Researcher: The surface this nanobody covers on its target, a BFN domain-containing protein from Eggerthellaceae, combines largely hydrophobic strands, a loop of small residues and one side of a helix.

The target sequence is: MIPVTVQTLIVSAAPSPSIIVLQPVEEIVQEGKSRIIPIWVGVNEATQMGIALEKARFSRPMTHDLFLDALTNLDAQIDHVVINDVQGATFFARLTLRQHDRLIDLDARPSDALALAVRQKAPIYIEEDVLERASFPYVLRRTEPEASEAELSEFKKFLEGLAPEDFEG

The starting nanobody is: EVQLQESGGGLVQAGGSLRLSCAASGRNLINYAMGWFRQAPGKEREFVAEIIWIIDITYYADSVKGRFTISRDNAKNTVYLQMNSLKPEDTAVYYCAAAGYGGGIKIYWGQGTQVTVSS

Backbone model:
């Protein structure tokens, strides 16, 4: 299993799917050899991921918060997530829970598993064969390292939810 | 803050070509999905084409596949729509759009550029 992180969320203006972008953690450090994995999601899934990435709390967003509350009340937590298969354009995830000494594997949509993992800061992995079959070269990096670092910094700020909502245009 | 400026619209005969440009300013577009929408008089705004900047993947509406091509120029922070084999039904105001997330899904629109295809 290869450790990955959620690099960004790319939101489409419909009808095109939105994209959760994963990147191998070691390849962030090795800037010249980065790969990314695009996971195609609908707008609802993208919204849930954006909420998780911004660490936003709403008085009524229920399903993922309720799920985590239920886990906590059952003395359980998310142990890790793995993106374990891809068939055509559809990715699959395994959500592993820990309850005391017991590990519990659940089949999950990547959007749900990743959003839950981000909320609890649980480790995220991808199987090596999935990474090889579904990754793309990282076009963020141009020929000049300084531009790459500036673009990466803006990318990290997006993940932290610093962009204002009231853009003009 | 993202600002979008379209150009390249105009009047063209059926079968002709136009190239629309959308220059973006204010932010790096790497984390944005960029695209084109159009709105004909009396109709709802409809999707035309989109490019996912970071991975250079494109999507097209069925009505324009094979005739239109979306592309990008990283150095100019610009997205293009090459429109070939134009038909009268392509007549519309064409809008550039950029989508991102920040406290909700946000879509930024340009002012629009008129494309008129005469028969």
């Amino acid at each position: 299993m290869i450790p990955v992180t959620v690099q960004t969320l790319i939101v489409s203006a419909a009808p095109s799917p939105s994209i959760i972008v994963l990147q191998p953690v070691e390849e962030i450090v090795q800037e010249g050899k980065s790969r990314i994995i695009p996971i195609w999601v609908g707008v609802n899934e993208a919204t849930q991921m954006g909420i998780a990435l911004e660490k936003a709390r709403f008085s009524r967003p229920m399903t993922h918060d309720l799920f985590l509350d239920a886990l906590t009340n059952l003395d359980a937590q998310i142990d890790h997530v793995v993106i374990n298969d891809v068939q055509g354009a559809t990715f699959f995830a395994r959500l592993t829970l820990r309850q005391h000494d017991r590990l519990i594997d659940l089949d999950a949509r990547p959007s749900d598993a990743l959003a839950l993992a981000v909320r609890q800061k649980a480790p995220i992995y991808i199987e090596e064969d999935v990474l090889e079959r579904a990754s793309f070269p990282y076009v963020l990096r141009r020929t000049e390292p300084e531009a790459s670092e500036a673009e990466l910094s803006e990318f990290k700020k997006f993940l932290e939810g610093l962009a204002p909502e009231d853009f003009e245009g | 803050e993202v600002q979008l400026q379209e150009s390249g619209g105009g009047l063209v005969q059926a079968g002709g070509s136009l190239r629309l440009s959308c220059a973006a300013s204010g932010r790096n577009l790497i984390n944005y999905a960029m695209g084109w929408f159009r709105q004909a008089p009396g109709k709802e705004r409809e999707f035309v084409a989109e490019i996912i900047w970071i991975i250079d993947i494109t999507y097209y509406a069925d009505s324009v596949k094979g005739r239109f091509t979306i592309s990008r120029d990283n150095a100019k922070n610009t997205v293009y729509l090459q429109m070939n084999s134009l038909k009268p039904e392509d007549t519309a105001v064409y809008y550039c759009a950029a989508a991102g997330y920040g406290g909700g899904i946000k879509i930024y629109w340009g002012q629009g550029t008129q494309v008129t295809v005469s028969s």

Modeller: All structures and binding effects here are computed, and none of these binders has been made or tested. Numbering runs sequentially along each chain, without an antibody scheme.

Researcher: What do I52R and I54A do together in CDR2?

Modeller: They are predicted to weaken binding. In the parent sequence, I52 rests on target I10 and I19, and I54 on target I10, I36 and Y138. The variant cannot be placed reliably. Adding charge and removing bulk could both spoil this hydrophobic patch, but their effects are not separated.

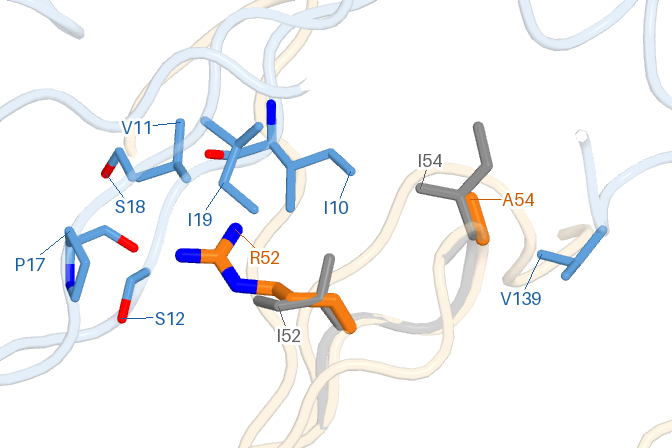
I52R and I54A are overlaid on the earlier pose near target I10 and I19, with old side chains gray, new ones orange and target residues blue. Only one of the repeated predictions is pictured each time, with dashes for its possible hydrogen bonds; some don't hold up in repeat predictions, and the text doesn't count them.

Researcher: And A33Y in CDR1?

Modeller: Predicted affinity falls. The alanine only grazes target I10, V11 and S12, and with tyrosine no dependable pose emerges. The ring probably lacks room.

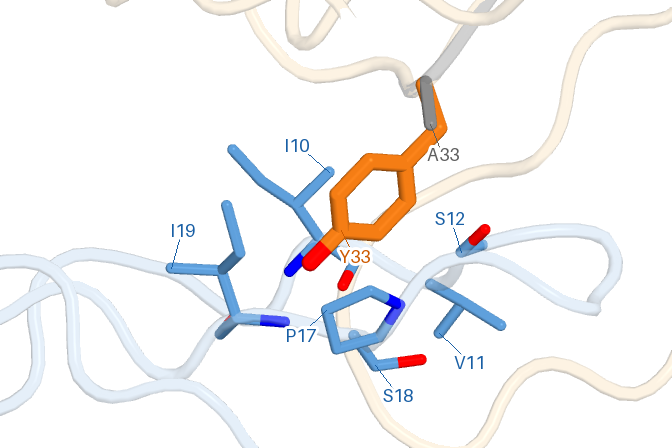
A33Y is overlaid on the earlier pose beside target I10, V11 and S12.

Researcher: What about I30F in CDR1 with I52G?

Modeller: The predicted effect is negative. I30 originally lies against target L140, and I52 against target I10 and I19, while the variant's placement is uncertain. Glycine may leave a hydrophobic gap, though phenylalanine could also contribute.

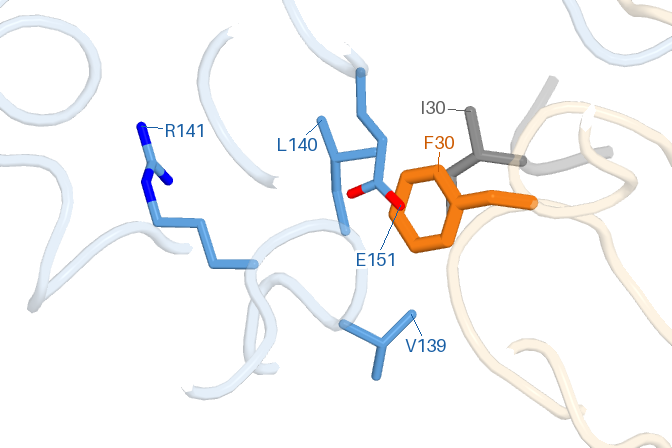
I30F is overlaid on the earlier pose near target L140.

Researcher: How does Y101D in CDR3 fare?

Modeller: It is predicted to diminish binding. The tyrosine covers target L9, V11, G50 and E54 and hydrogen-bonds to the backbone of target I51. Aspartate yields no trustworthy pose, plausibly because it removes the ring and brings negative charge near that glutamate.

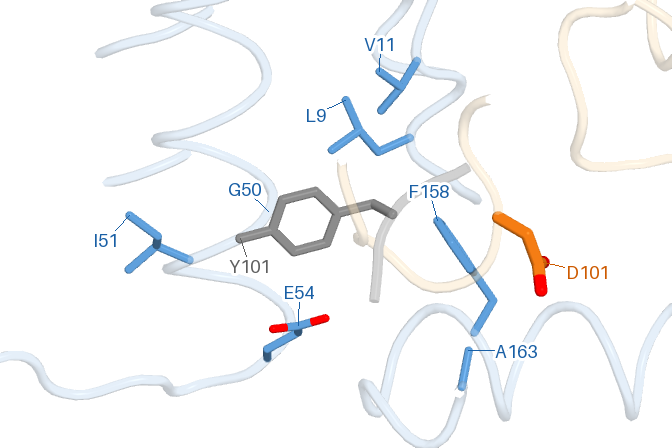
Y101D is overlaid on the earlier pose near target L9, V11 and E54.

Researcher: And Y101W?

Modeller: Predicted affinity rises, and this variant becomes the parent sequence. Tryptophan keeps the tyrosine's packing partners and adds target T47 and I51, while its hydrogen bond goes to target E54 instead of the I51 backbone. The larger ring seems to cover the helix more fully while still offering a donor.

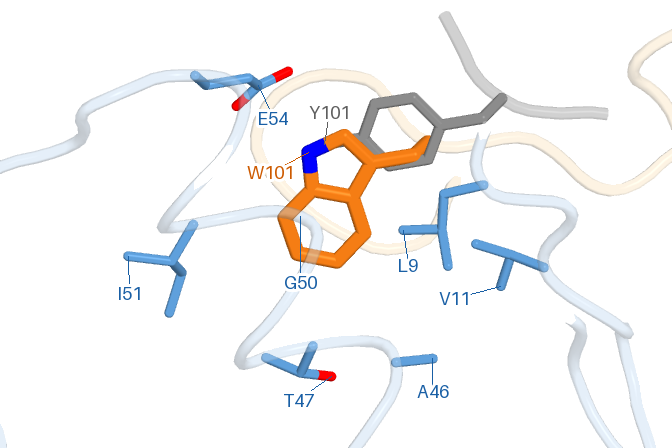
Y101W is shown among target L9, V11, T47, G50, I51 and E54.

Researcher: What does N28V do in CDR1?

Modeller: Predicted affinity is about unchanged, so the edit is not kept. Asparagine has no consistent target contact, and valine merely brushes target E151. The pose shifts and binder I55 loses target W40, with no evident net cost.

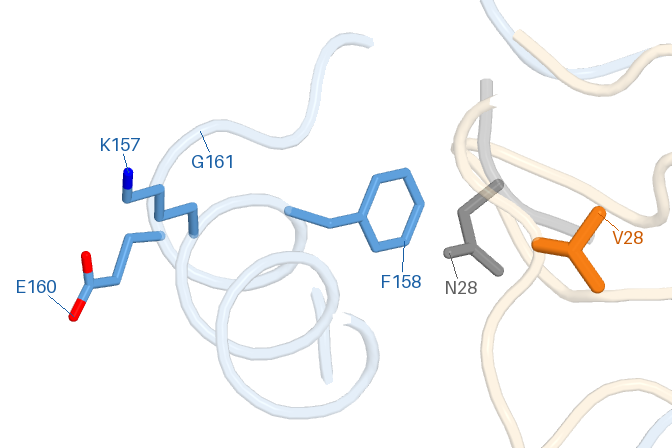
N28V is shown with target K157, F158 and E160.

Researcher: And G100I in CDR3?

Modeller: It is predicted to strengthen binding and joins the parent sequence. Both residues scarcely touch target V11, so the contacts do not explain the gain. Replacing flexible glycine might steady the loop beside binder W101.

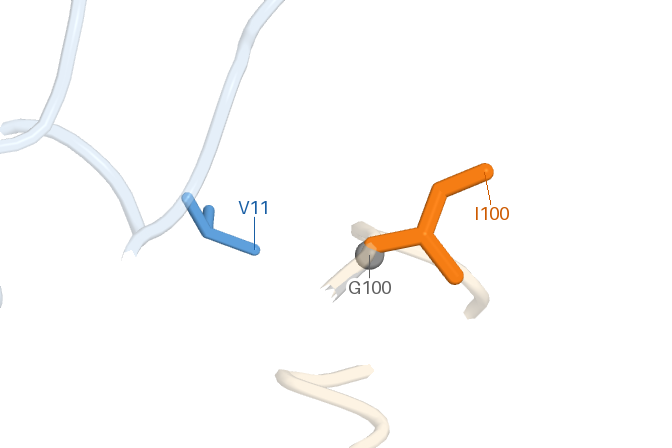
G100I is shown near target V11, with the old binder overlaid on the new pose.

Researcher: What happens with A33R?

Modeller: The predicted effect is negative. Where alanine made glancing contact, arginine presses on target I10, V11 and S12 and hydrogen-bonds to target S16 and the P17 backbone. Binder N31 and I52 gain packing on target T8 and W40, respectively. However, binder E50 loses its hydrogen bond to the target A13 backbone, and binder I57 leaves target F136. Accommodating a large charged group may cost more than the new contacts return.

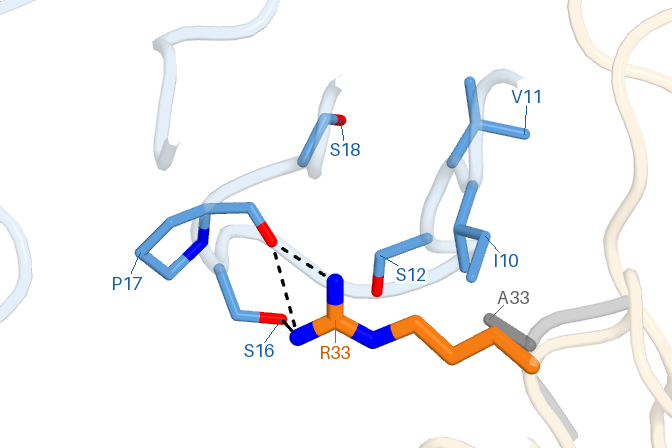
A33R is shown beside target I10, V11, S12, S16 and P17.

Researcher: How about N31K in CDR1 with A99Y in CDR3?

Modeller: Together they are predicted to weaken binding. N31 hydrogen-bonds to target T8, whereas lysine only skims that strand. Tyrosine meets the same target V11, S12 and A13 as alanine, and the pose shifts. The lost bond, the added bulk or both could be responsible.

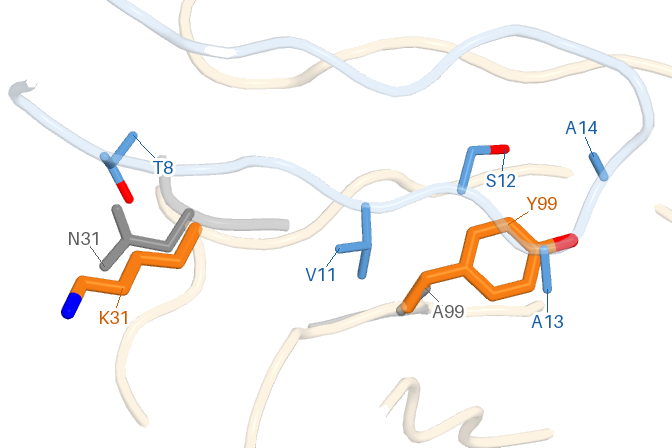
N31K and A99Y are shown near target T8, V11, S12 and A13, with the old binder overlaid on the new pose.

Researcher: And I55E in CDR2?

Modeller: Predicted affinity falls sharply. The isoleucine sits against target I36 and P38, and the variant has no reliable placement. These nonpolar partners probably cannot compensate a carboxylate for the water it must shed.

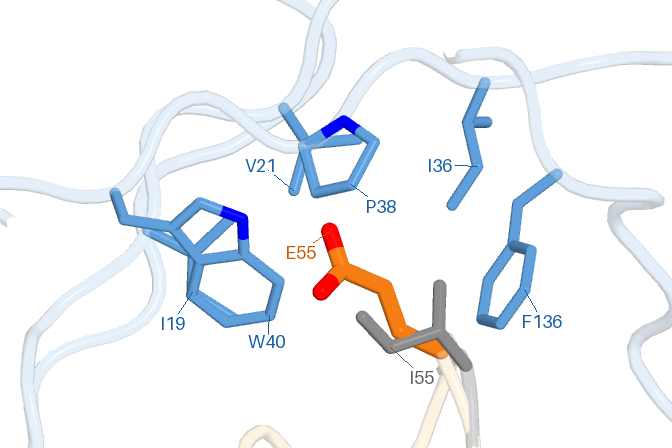
I55E is overlaid on the earlier pose near target I36, P38 and W40.

Researcher: What comes of I30R with I54L?

Modeller: The pair is predicted to boost binding, and both enter the parent sequence. I30 leans on target Y138 and L140, while arginine only brushes target Q7, I10 and L140. At binder position 54, leucine keeps target I10 and trades I36 and Y138 for V21. Binder N31 also gains packing on target T8, and binder D56 on target K156. The loops may settle more favorably, but neither edit can take the credit alone.

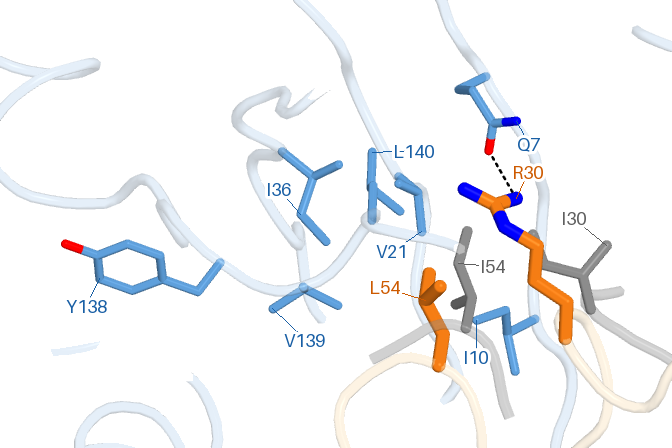
I30R and I54L are shown with target Q7, I10, V21, Y138 and L140.

Researcher: What about D56E in CDR2?

Modeller: The predicted effect is roughly neutral, and aspartate stays. It forms a salt bridge with target K156, which the longer glutamate hardly touches. A new hydrogen bond from binder Y59 to target W40 may offset that loss.

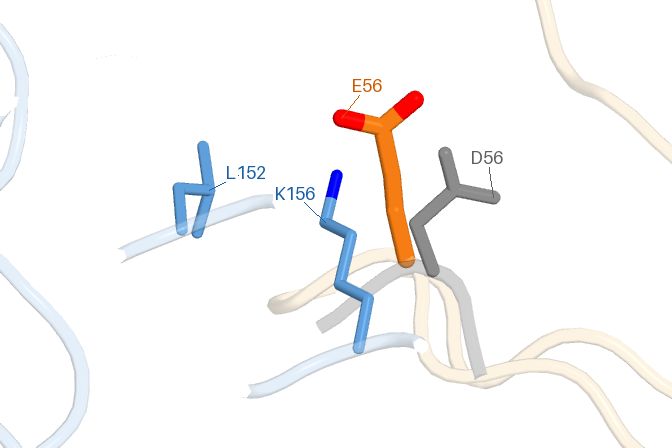
D56E is shown near target L152 and K156.

Researcher: And L54R?

Modeller: This edit is predicted to diminish binding. Arginine retains target I10 and hydrogen-bonds to target Q7, but gives up leucine's contact with target V21, while binder I55 loses target F136. The polar bond apparently does not repay the lost hydrophobic packing.

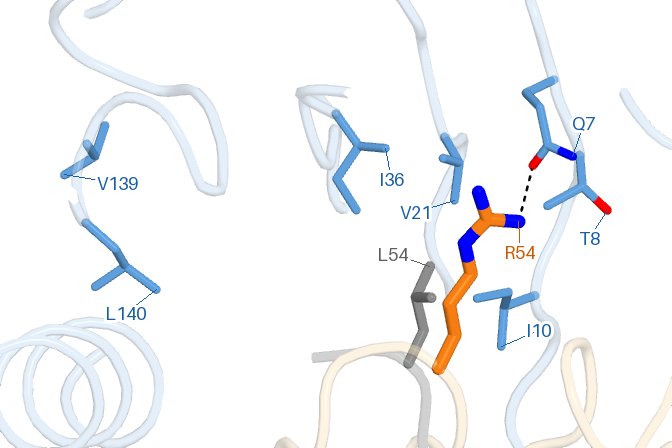
L54R is shown with target Q7, I10 and V21.

Researcher: How does I52V fare?

Modeller: Predicted affinity holds about level, so the parent sequence keeps isoleucine. Valine still reaches target I10 and I19, suggesting that a slightly smaller hydrophobe suffices. The pose shifts, with binder Y59 gaining a hydrogen bond to target W40, while binder I55 and D56 lose their packing on target F136 and K156.

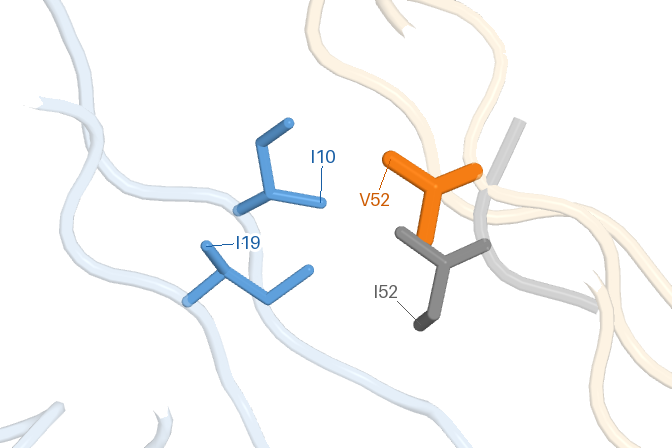
I52V is shown against target I10 and I19.

Researcher: What does I107Y do in CDR3?

Modeller: It is predicted to weaken binding. Either side chain rests on target A13, so the contacts leave the decline unexplained.

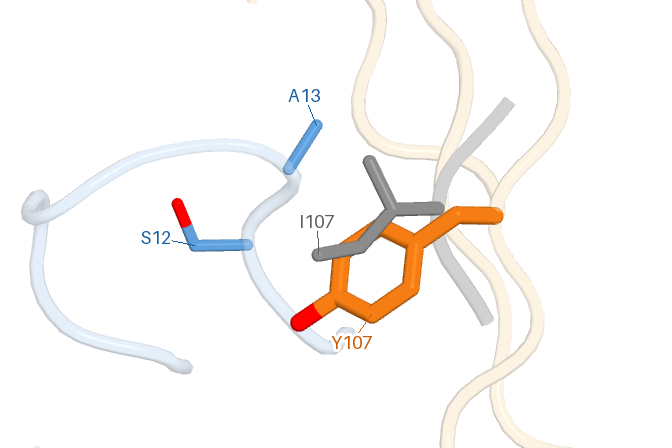
I107Y is shown beside target S12 and A13.

Researcher: And G103D in the same loop?

Modeller: Predicted affinity falls. The backbone hydrogen bond to target E54 survives, but the new carboxylate lies close to that glutamate, making repulsion the likely cause.

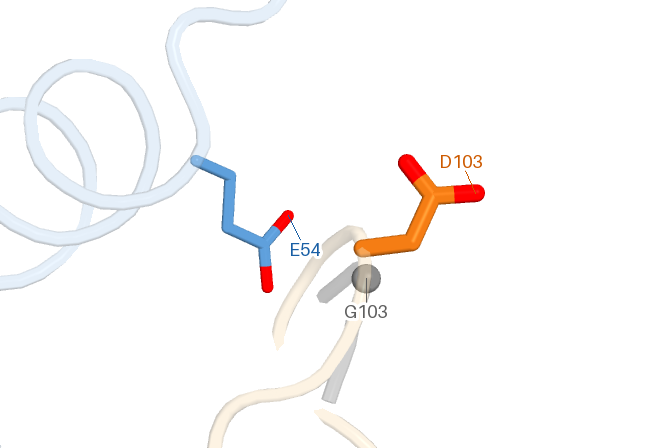
G103D is shown next to target E54.

Researcher: What about A33L?

Modeller: The predicted effect is strongly negative. Alanine's light touch on target I10, V11 and S12 gives way to an uncertain pose. Since aromatic, charged and aliphatic replacements all lose ground here, size is probably the shared problem.

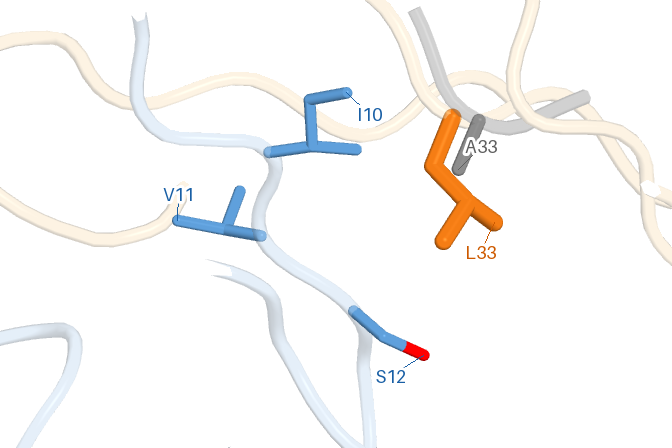
A33L is shown with target I10, V11 and S12.

Researcher: Which design comes out best overall?

Modeller: The one carrying I30R, I54L, G100I and Y101W. Its predicted affinity is far above the starting design's, although confidence in the modelled interface is moderate.

Its sequence is: EVQLQESGGGLVQAGGSLRLSCAASGRNLRNYAMGWFRQAPGKEREFVAEIIWLIDITYYADSVKGRFTISRDNAKNTVYLQMNSLKPEDTAVYYCAAAIWGGGIKIYWGQGTQVTVSS

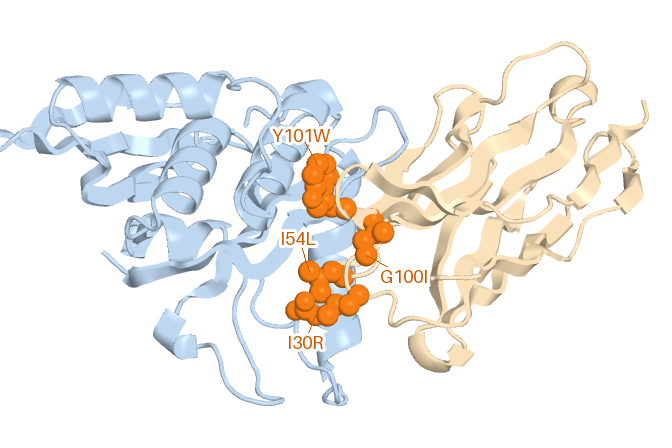
The final complex shows the target in pale blue and the binder in pale orange, with side chains that differ from the start as orange spheres.

Researcher: So what does this target want from a binder?

Modeller: The predictions favor two hydrophobic anchors. One is tryptophan at binder position 101, spanning target L9, V11 and the helix from T47 to E54. The other is aliphatic side chains at binder positions 52, 54 and 55, covering target I10, I19, V21, W40 and F136. Isoleucine is also favored over glycine at binder position 100.

Around these, the modelled interface pairs binder N31 with target T8, binder E50 with target S12 and S16, and binder D56 with target K156. Binder F37, F47, Y59, A99, I105 and I107 cradle the target loop from V11 to P17.

The predictions favor keeping binder position 33 small, and avoiding charge at binder positions 54 and 55, tyrosine at 107, and acidic side chains near target E54.